# Reading a minibinder interface on ribosomal protein uS5

A proline presents its ring from a helix of uS5, a protein of the bacterial small ribosomal subunit and our target here. Around it lie nonpolar and charged side chains, contributed by that helix and the neighboring strands. The binder is a helical miniprotein of 93 residues.

Target sequence: MEKIIAVNRVSKTVKGGRHFGFSVLVCVGDQKGRVGIALGKAKAVPDAVRKGLEKAKKGLITVPMYKGTIPHPYLGKFGASSVMLRPAAPGTGVIAGGAVRAIFEALGVKDILSKRIGSNNPVNVAKATLDALKRLRGVAGVAKARGLTPAQVIYG

Starting binder: DDDDDDDDDEDLNDERLYYILLIARTFISKYRDKLKDKGTPFGRAVNEIYRIALNVKNAIKAGTFTKEMEKEFAAAMEIFLYYRDKEEEEEEQ

Here is the predicted structure of the unmutated complex.
Amino acid sequence: MEKIIAVNRVSKTVKGGRHFGFSVLVCVGDQKGRVGIALGKAKAVPDAVRKGLEKAKKGLITVPMYKGTIPHPYLGKFGASSVMLRPAAPGTGVIAGGAVRAIFEALGVKDILSKRIGSNNPVNVAKATLDALKRLRGVAGVAKARGLTPAQVIYG
Amino acid sequence: DDDDDDDDDEDLNDERLYYILLIARTFISKYRDKLKDKGTPFGRAVNEIYRIALNVKNAIKAGTFTKEMEKEFAAAMEIFLYYRDKEEEEEEQ
């Protein structure tokens, strides 16, 4: 699954050779717990998308998931943006704004709560979301951190 | 900025059109309510993106690609991004 998160016009005046172009933030995922984002820049939009998708595929992360949701809450941060992620019960759906929703759709999470705090810049919001996703721990890791057995975390 | 790869069209006819369509679909979906708003510059810019997306879709089906389609999309994207940013500034006020 491939998604466009943001598109912006960019200009550079260094050496006078690269005056204008596009910056495209893309998201890729397998809808089975792997997701990546990347920024692609080029003079032409199709080239910016291609570069971004290639980089995002190389940077895929694996997100620990439990029955269609994440294992525990986490506050992700990037720049002036924060994104709080929380597990949700089956049937809740994906509660997310644009950039965050694109990432969750590519990731394949079924039920999750999210709240954006601070700047609504879509690049920073997307990076804050990935910051949280990278730091999630699987059921075994949560059990160890809290002094519980994996069964207690799962069935608790 | 240290990766200055090719930005020409020497490679990927259908793939380039697919990427154009991916971008266009994203904004048509986000601004669907503006398609009926032909009286404002932003509404006209969204409708121009929609028109180009239809042409790209037909070119994919027919296996045709023209440099003119890419030029049209680039021009429409610049106008669209200008009015999108202006619209967002007005909403913040």
């Amino acid at each position: 699954m491939e998604k466009i998160i943001a598109v912006n016009r960019v200009s550079k005046t260094v050496k006078g050779g690269r005056h204008f172009g596009f910056s495209v933030l893309v998201c890729v995922g397998d809808q089975k717990g792997r997701v990546g984002i990347a920024l692609g820049k080029a003079k032409a939009v199709p080239d910016a998308v291609r570069k971004g998708l290639e980089k995002a595929k190389k940077g895929l992360i694996t997100v620990p998931m439990y029955k269609g949701t994440i294992p525990h809450p986490y506050l992700g941060k990037f720049g002036a943006s924060s994104v709080m992620l929380r597990p949700a019960a089956p049937g809740t759906g994906v509660i997310a704004g644009g950039a965050v929703r694109a990432i969750f759709e590519a990731l394949g999470v079924k039920d999750i709560l999210s709240k954006r705090i601070g700047s609504n810049n879509p690049v920073n919001v997307a990076k804050a979301t990935l910051d949280a996703l990278k730091r999630l721990r699987g059921v075994a890791g949560v059990a160890k951190a809290r002094g519980l057995t994996p069964a207690q975390v799962i069935y608790g | 900025d240290d990766d200055d790869d090719d930005d020409d069209d020497e490679d990927l006819n259908d793939e380039r059109l697919y990427y154009i369509l991916l971008i266009a679909r994203t904004f048509i979906s986000k601004y669907r309510d503006k398609l009926k708003d032909k009286g404002t510059p932003f509404g006209r810019a969204v409708n121009e993106i929609y028109r180009i997306a239809l042409n790209v879709k037909n070119a994919i089906k027919a296996g045709t690609f023209t440099k003119e389609m890419e030029k049209e999309f680039a021009a429409a994207m610049e106008i669209f991004l200008y009015y999108r940013d202006k619209e967002e500034e007005e909403e913040e006020q």

All structures and binding effects described here are computer predictions, not measurements.

The proline is target Pro46. Binder helix 1 runs past it and target Ile4, while binder helix 3 reaches target Val7, Asn8, Arg9 and Phe22. Mutations are always in the binder, and each variant is compared with the parent, the best design up to that point.

## Variant 1

Predicted affinity after mutating aspartate 1 to serine, tyrosine 19 to leucine and glutamate 78 to glycine is essentially unchanged. Leu19 keeps the tyrosine's packing on target Pro46, Val49 and Arg50 but misses Leu53. Gly78 gives up a salt bridge to target Arg9, position 1 makes no lasting contact, and the binder shifts. Neither the ring nor that bridge seems indispensable. The parent stays.

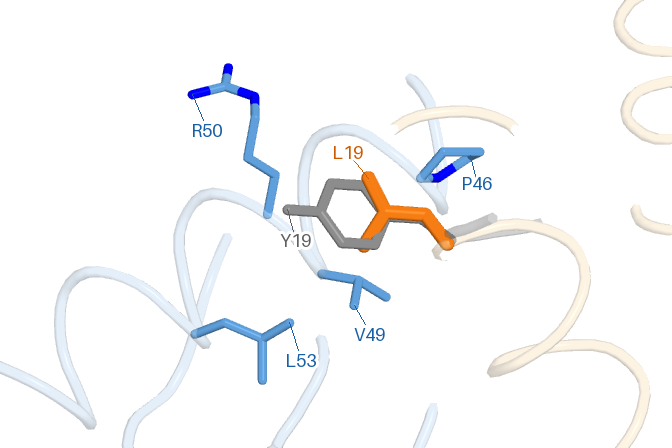
Tyrosine 19 to leucine beside target Pro46, Val49, Arg50 and Leu53, with the old side chain gray, the new one orange and the target's residues blue. Each close-up shows one of several predicted models, with close polar atoms joined by dashes; only those that persist from model to model count as bonds in the text.

## Variant 2

With leucine 12 to lysine, tyrosine 19 to arginine and phenylalanine 27 to tryptophan, predicted association is disfavored relative to the parent. No reliable pose emerges, so we can only reason from the old contacts. Arg19 would bring positive charge next to target Arg50, and Trp27 might crowd target Val7, where the phenylalanine rests.

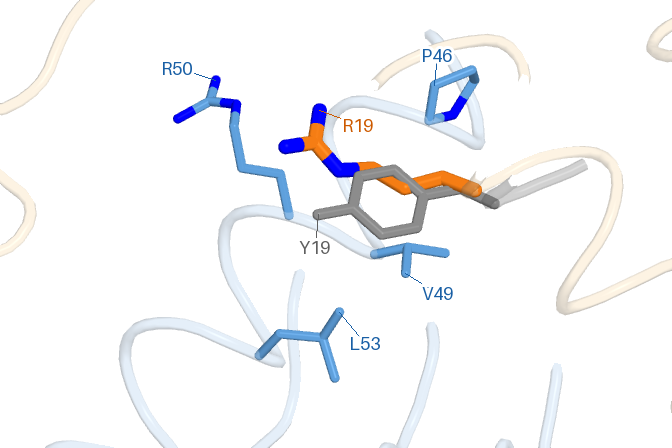
Tyrosine 19 to arginine, with target Pro46, Val49, Arg50 and Leu53.

## Variant 3

Mutating aspartate 8 to glutamate, aspartate 11 to phenylalanine and arginine 16 to glutamine yields a looser binder in the model. Positions 8 and 11 have no stable hold on the target before or after. Arg16, however, packs on target Pro46 and forms a salt bridge with Asp47. The shorter, neutral glutamine does neither, making it the likeliest cause.

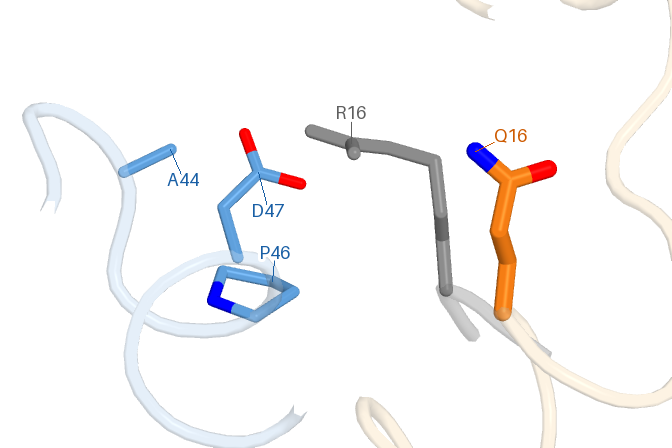
Arginine 16 to glutamine, with target Ala44, Pro46 and Asp47.

## Variant 4

Computed affinity after aspartate 1 to leucine, phenylalanine 27 to leucine and arginine 84 to isoleucine is about the same, and the parent stays. Leu27 loses contact with target Val7, and Ile84 cannot make the arginine's hydrogen bonds to the Val7 backbone and Asn8. Binder Ile23 gains packing on target Pro46, which may compensate. A hydrogen bond in a model is not necessarily an essential one.

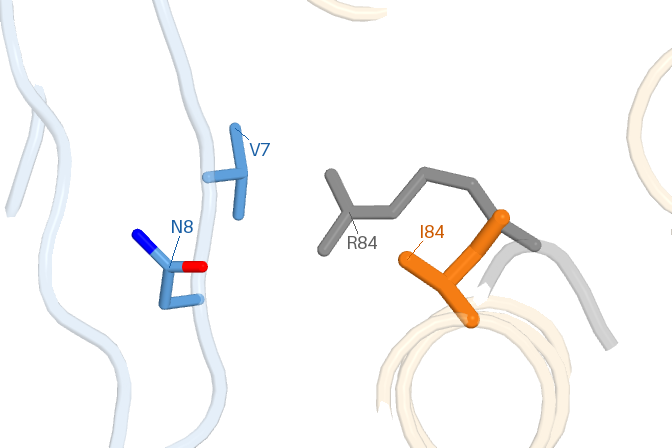
Arginine 84 to isoleucine, with target Val7 and Asn8.

## Variant 5

For the binder carrying aspartate 8 to tyrosine, arginine 16 to leucine and tyrosine 18 to arginine, predicted association is strongly disfavored. The model cannot place it with confidence. Leucine has no charge to pair with target Asp47, which points again to position 16, although the parent's hydrogen bond from Tyr18 to target Glu2 is also at stake.

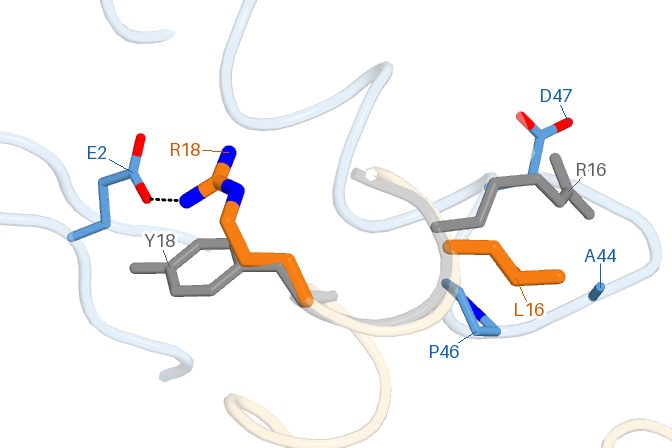
Arginine 16 to leucine and tyrosine 18 to arginine, with target Glu2, Pro46 and Asp47.

## Variant 6

Changing aspartate 11 to valine, tyrosine 19 to phenylalanine and leucine 81 to glutamate gives weaker predicted binding. Phe19 preserves the tyrosine's contacts, and Val11 stays clear of the target. Leu81 lies against target Val7, Arg9 and Phe22, whereas Glu81 meets only Asn8 and Arg9. Trading nonpolar packing for a carboxylate probably costs the most, even with an arginine nearby.

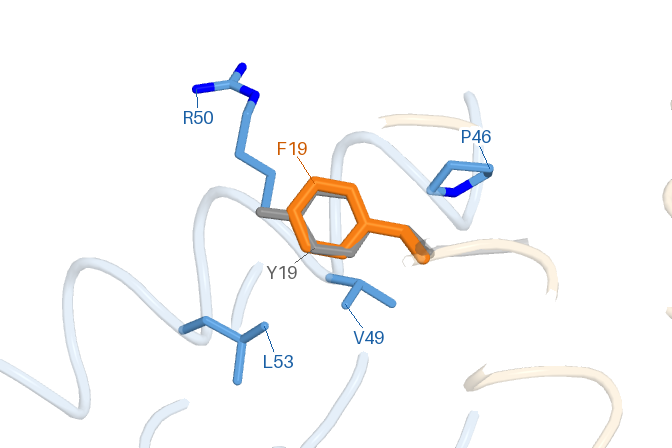
Tyrosine 19 to phenylalanine, with target Pro46, Val49, Arg50 and Leu53.

## Variant 7

Predicted affinity after aspartate 5 to asparagine, aspartate 7 to methionine and arginine 16 to leucine is sharply reduced, and the pose is uncertain. Neither aspartate holds the target in the parent. Leu16 is the mutation shared with variant 5, which strengthens the suspicion that the bridge to target Asp47 matters.

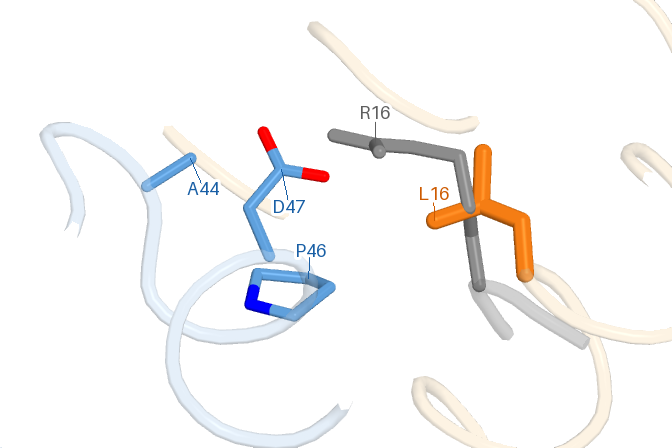
Arginine 16 to leucine, with target Ala44, Pro46 and Asp47.

## Variant 8

With aspartate 1 to glutamate, aspartate 5 to glutamate and arginine 16 to tryptophan, modelled association is heavily disfavored, again without a dependable pose. The glutamates are conservative changes outside the interface. Tryptophan could in principle stack on target Pro46, but its ring apparently cannot replace what arginine offers.

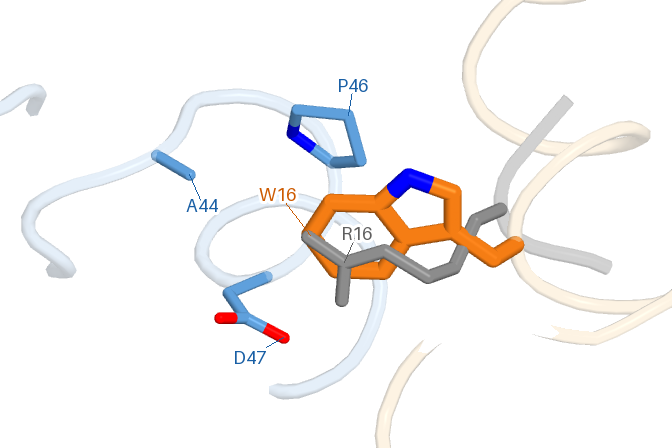
Arginine 16 to tryptophan, with target Ala44, Pro46 and Asp47.

## Variant 9

Mutating tyrosine 18 to arginine, alanine 74 to glutamate and methionine 77 to isoleucine yields a tighter predicted binder, which becomes the parent. Arg18 turns a hydrogen bond with target Glu2 into a salt bridge. Ile77 packs on target Phe22, which methionine only grazes, and Glu74 brushes target Lys43. Binder Glu78 loses its bridge to target Arg9.

We cannot divide the credit, but Arg18 now looks an unlikely culprit in variant 5.

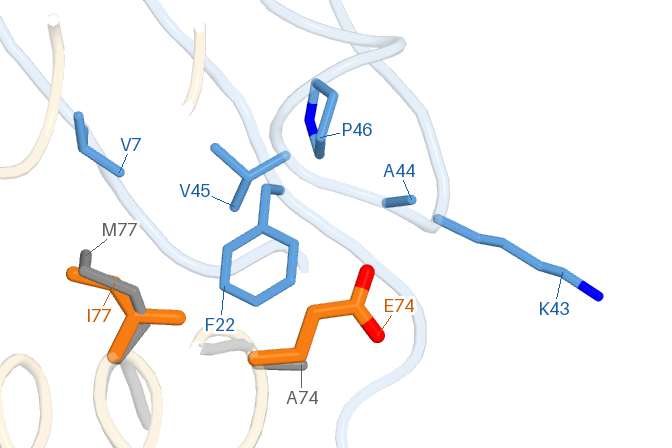
Methionine 77 to isoleucine and alanine 74 to glutamate, with target Val7, Phe22, Lys43 and Val45.

## Variant 10

Computed affinity after isoleucine 20 to leucine, glutamate 70 to lysine and glutamate 78 to threonine falls steeply. Leu20 still meets target Pro46, but Lys70 loses a light touch on Ala44 and Pro46, and Thr78 only skims Arg9 and Phe22, the latter a packing partner of the glutamate. Binder Phe73, Ile77 and Leu81 also shed contacts, suggesting that helix 3 sits less well.

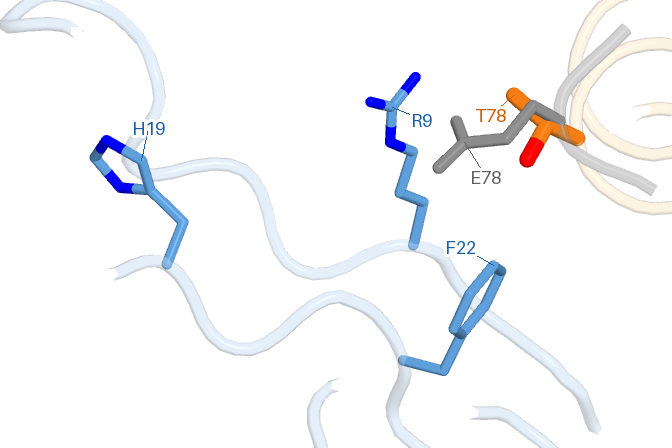
Glutamate 78 to threonine, with target Arg9, His19 and Phe22.

## Variant 11

For the binder carrying leucine 81 to methionine, tyrosine 82 to glutamine and aspartate 85 to phenylalanine, predicted association is weaker than the parent's. Met81 keeps target Val7 and Arg9 but loses Phe22, Gln82 just reaches Arg9, and Phe85 finds no partner. The pose moves too. As in variant 6, leucine's branched shape may be the better fit against Phe22.

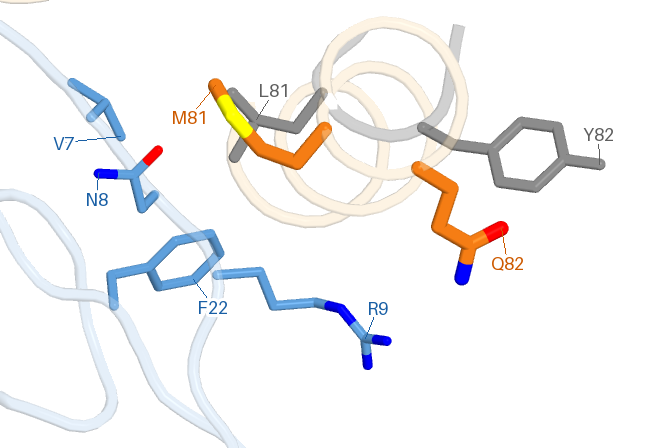
Leucine 81 to methionine and tyrosine 82 to glutamine, with target Val7, Asn8, Arg9 and Phe22.

## Variant 12

Changing aspartate 14 to proline, glutamate 78 to glycine and glutamate 88 to arginine tightens predicted binding, and all three carry forward. Pro14 makes no lasting contact, Gly78 gives up packing on target Phe22 and hardly meets Arg9, and Arg88 grazes target Pro122. Elsewhere, binder Ile23 gains target Pro46 and binder Leu22 gains Glu2, while Phe27 and Phe73 let go and Arg18 nears the like-charged target Lys57.

These contacts do not readily explain the gain. Removing negative charge or stiffening the start of helix 1 might contribute.

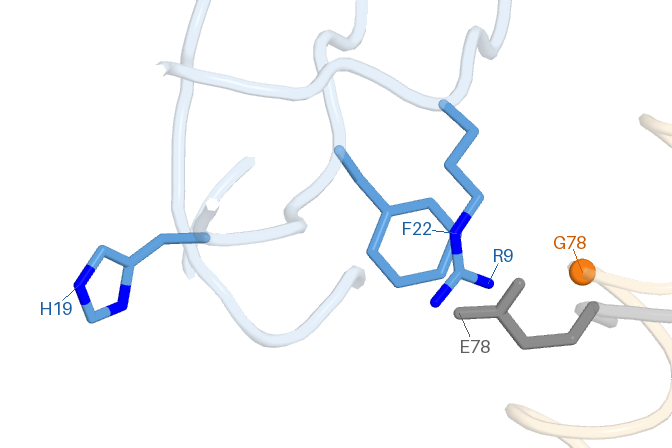
Glutamate 78 to glycine, with target Arg9, His19 and Phe22.

## Variant 13

Predicted affinity after isoleucine 23 to glutamate, glutamate 70 to glutamine and isoleucine 77 to valine is greatly reduced, with no trustworthy pose. Ile23 nestles among target Ile4, Val45, Pro46 and Val49. A glutamate there would shed its water and find no compensating charge, a plausible main cause. Shortening Ile77, now resting on target Val45, may add to the loss.

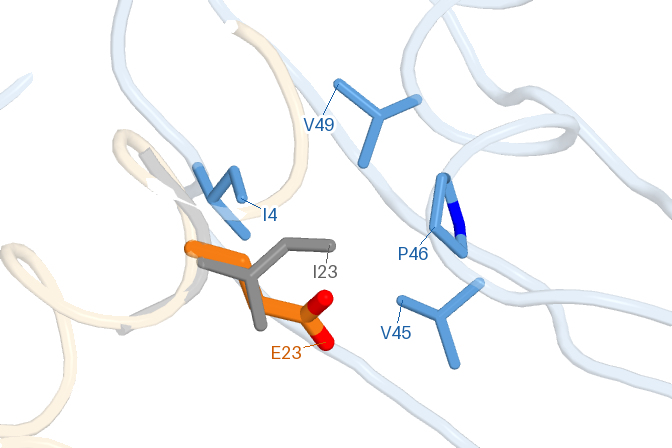
Isoleucine 23 to glutamate, overlaid on the parent's pose, with target Ile4, Val45, Pro46 and Val49.

## Variant 14

With glutamate 10 to alanine, arginine 16 to lysine and glutamate 92 to alanine, computed association is strongly disfavored. Yet Lys16 retains both the packing on target Pro46 and the bridge to Asp47, and the other positions stay off the target, so the contacts leave this unexplained. Arginine's flat guanidinium group, with its multiple hydrogen-bond donors, may matter beyond its charge, though the alanines cannot be ruled out.

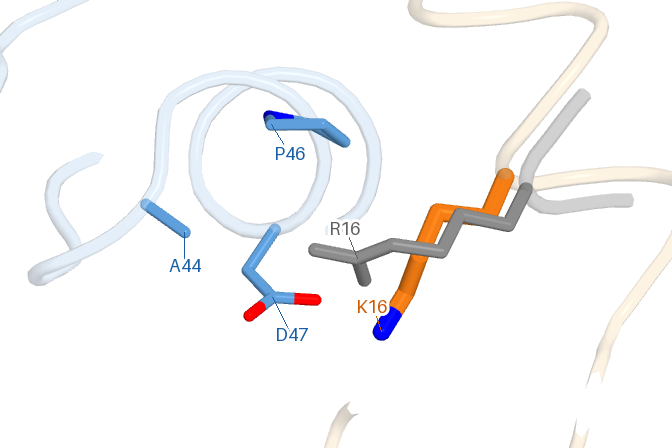
Arginine 16 to lysine, with target Ala44, Pro46 and Asp47.

## Variant 15

Mutating arginine 18 to aspartate, isoleucine 20 to valine and leucine 22 to tyrosine yields a much looser predicted binder that cannot be placed reliably. Each mutation could hurt. Asp18 would repel target Glu2, Val20 offers less surface to target Pro46, and Tyr22 may be too bulky where leucine lies against target Glu2 and Ile4.

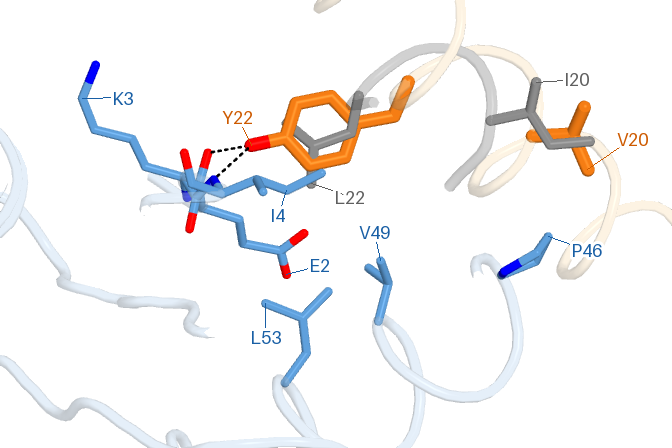
Leucine 22 to tyrosine and isoleucine 20 to valine, with target Glu2, Ile4, Pro46 and Val49.

## Variant 16

Predicted affinity after aspartate 6 to glutamate, aspartate 7 to glycine and tyrosine 19 to leucine is improved, and all three are kept. Positions 6 and 7 remain off the target. Leu19 holds target Pro46 and Arg50 but releases Val49 and Leu53. Binder Leu22 leaves target Glu2, while Arg18 is no longer close to target Lys57, perhaps easing repulsion. Leu19 also appears in variant 1 with no net gain, so its companions or the changed parent may matter.

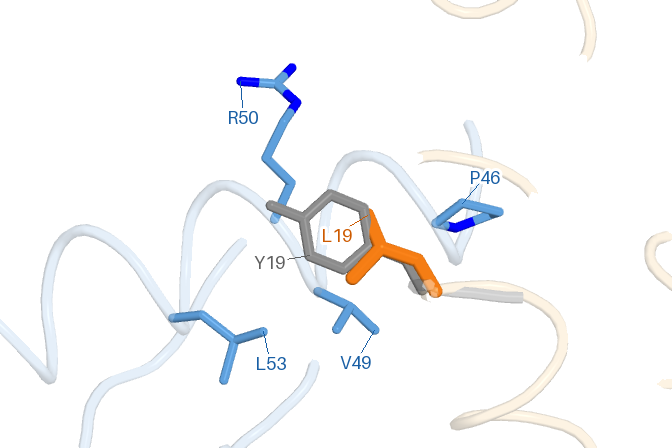
Tyrosine 19 to leucine, with target Pro46, Val49, Arg50 and Leu53.

## The resulting design

Variant 16 is the best design overall, combining its own mutations with those of variants 9 and 12. It is predicted to bind far better than the start, with a confidently modelled interface.

Final binder: DDDDDEGDDEDLNPERLRLILLIARTFISKYRDKLKDKGTPFGRAVNEIYRIALNVKNAIKAGTFTKEMEKEFEAAIGIFLYYRDKEREEEEQ

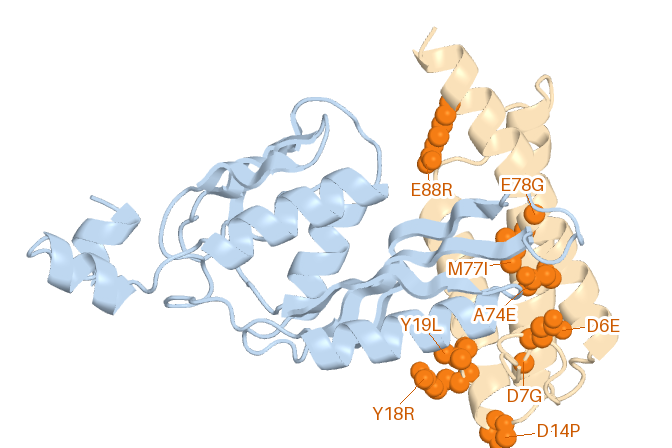
The final complex, with the target pale blue, the binder pale orange and side chains that differ from the start as orange spheres.

## What this target wants

The predictions favor a nonpolar face on binder helix 1, flanked by arginines. Ile23 fills the patch formed by target Ile4, Val45, Pro46 and Val49. Leu19 and Ile20 cover target Pro46, while Leu22 and Thr26 rest on Ile4. Arg16 pairs with target Asp47, and Arg18 with target Glu2. Every variant replacing Arg16 is predicted to bind more weakly, even with lysine, although none changes it alone.

On helix 3, the models favor leucine at 81, against target Val7, Asn8, Arg9 and Phe22. Ile77 packs on target Val45, and Glu74 hydrogen-bonds to that residue's backbone. Arg84 bonds to target Val7 and Asn8 but appears replaceable, as do Phe27 and Glu78.

The predictions argue against acids at binder positions 18, 23 and 81, and more tentatively against arginine at 19 or larger rings at 22 and 27. Binder Asp8 and Glu10 still lie near the like-charged target Asp47, though no variant shows a benefit from changing them. Above all, the models favor keeping the nonpolar patch around target Pro46 covered, with an arginine reaching Asp47 beside it.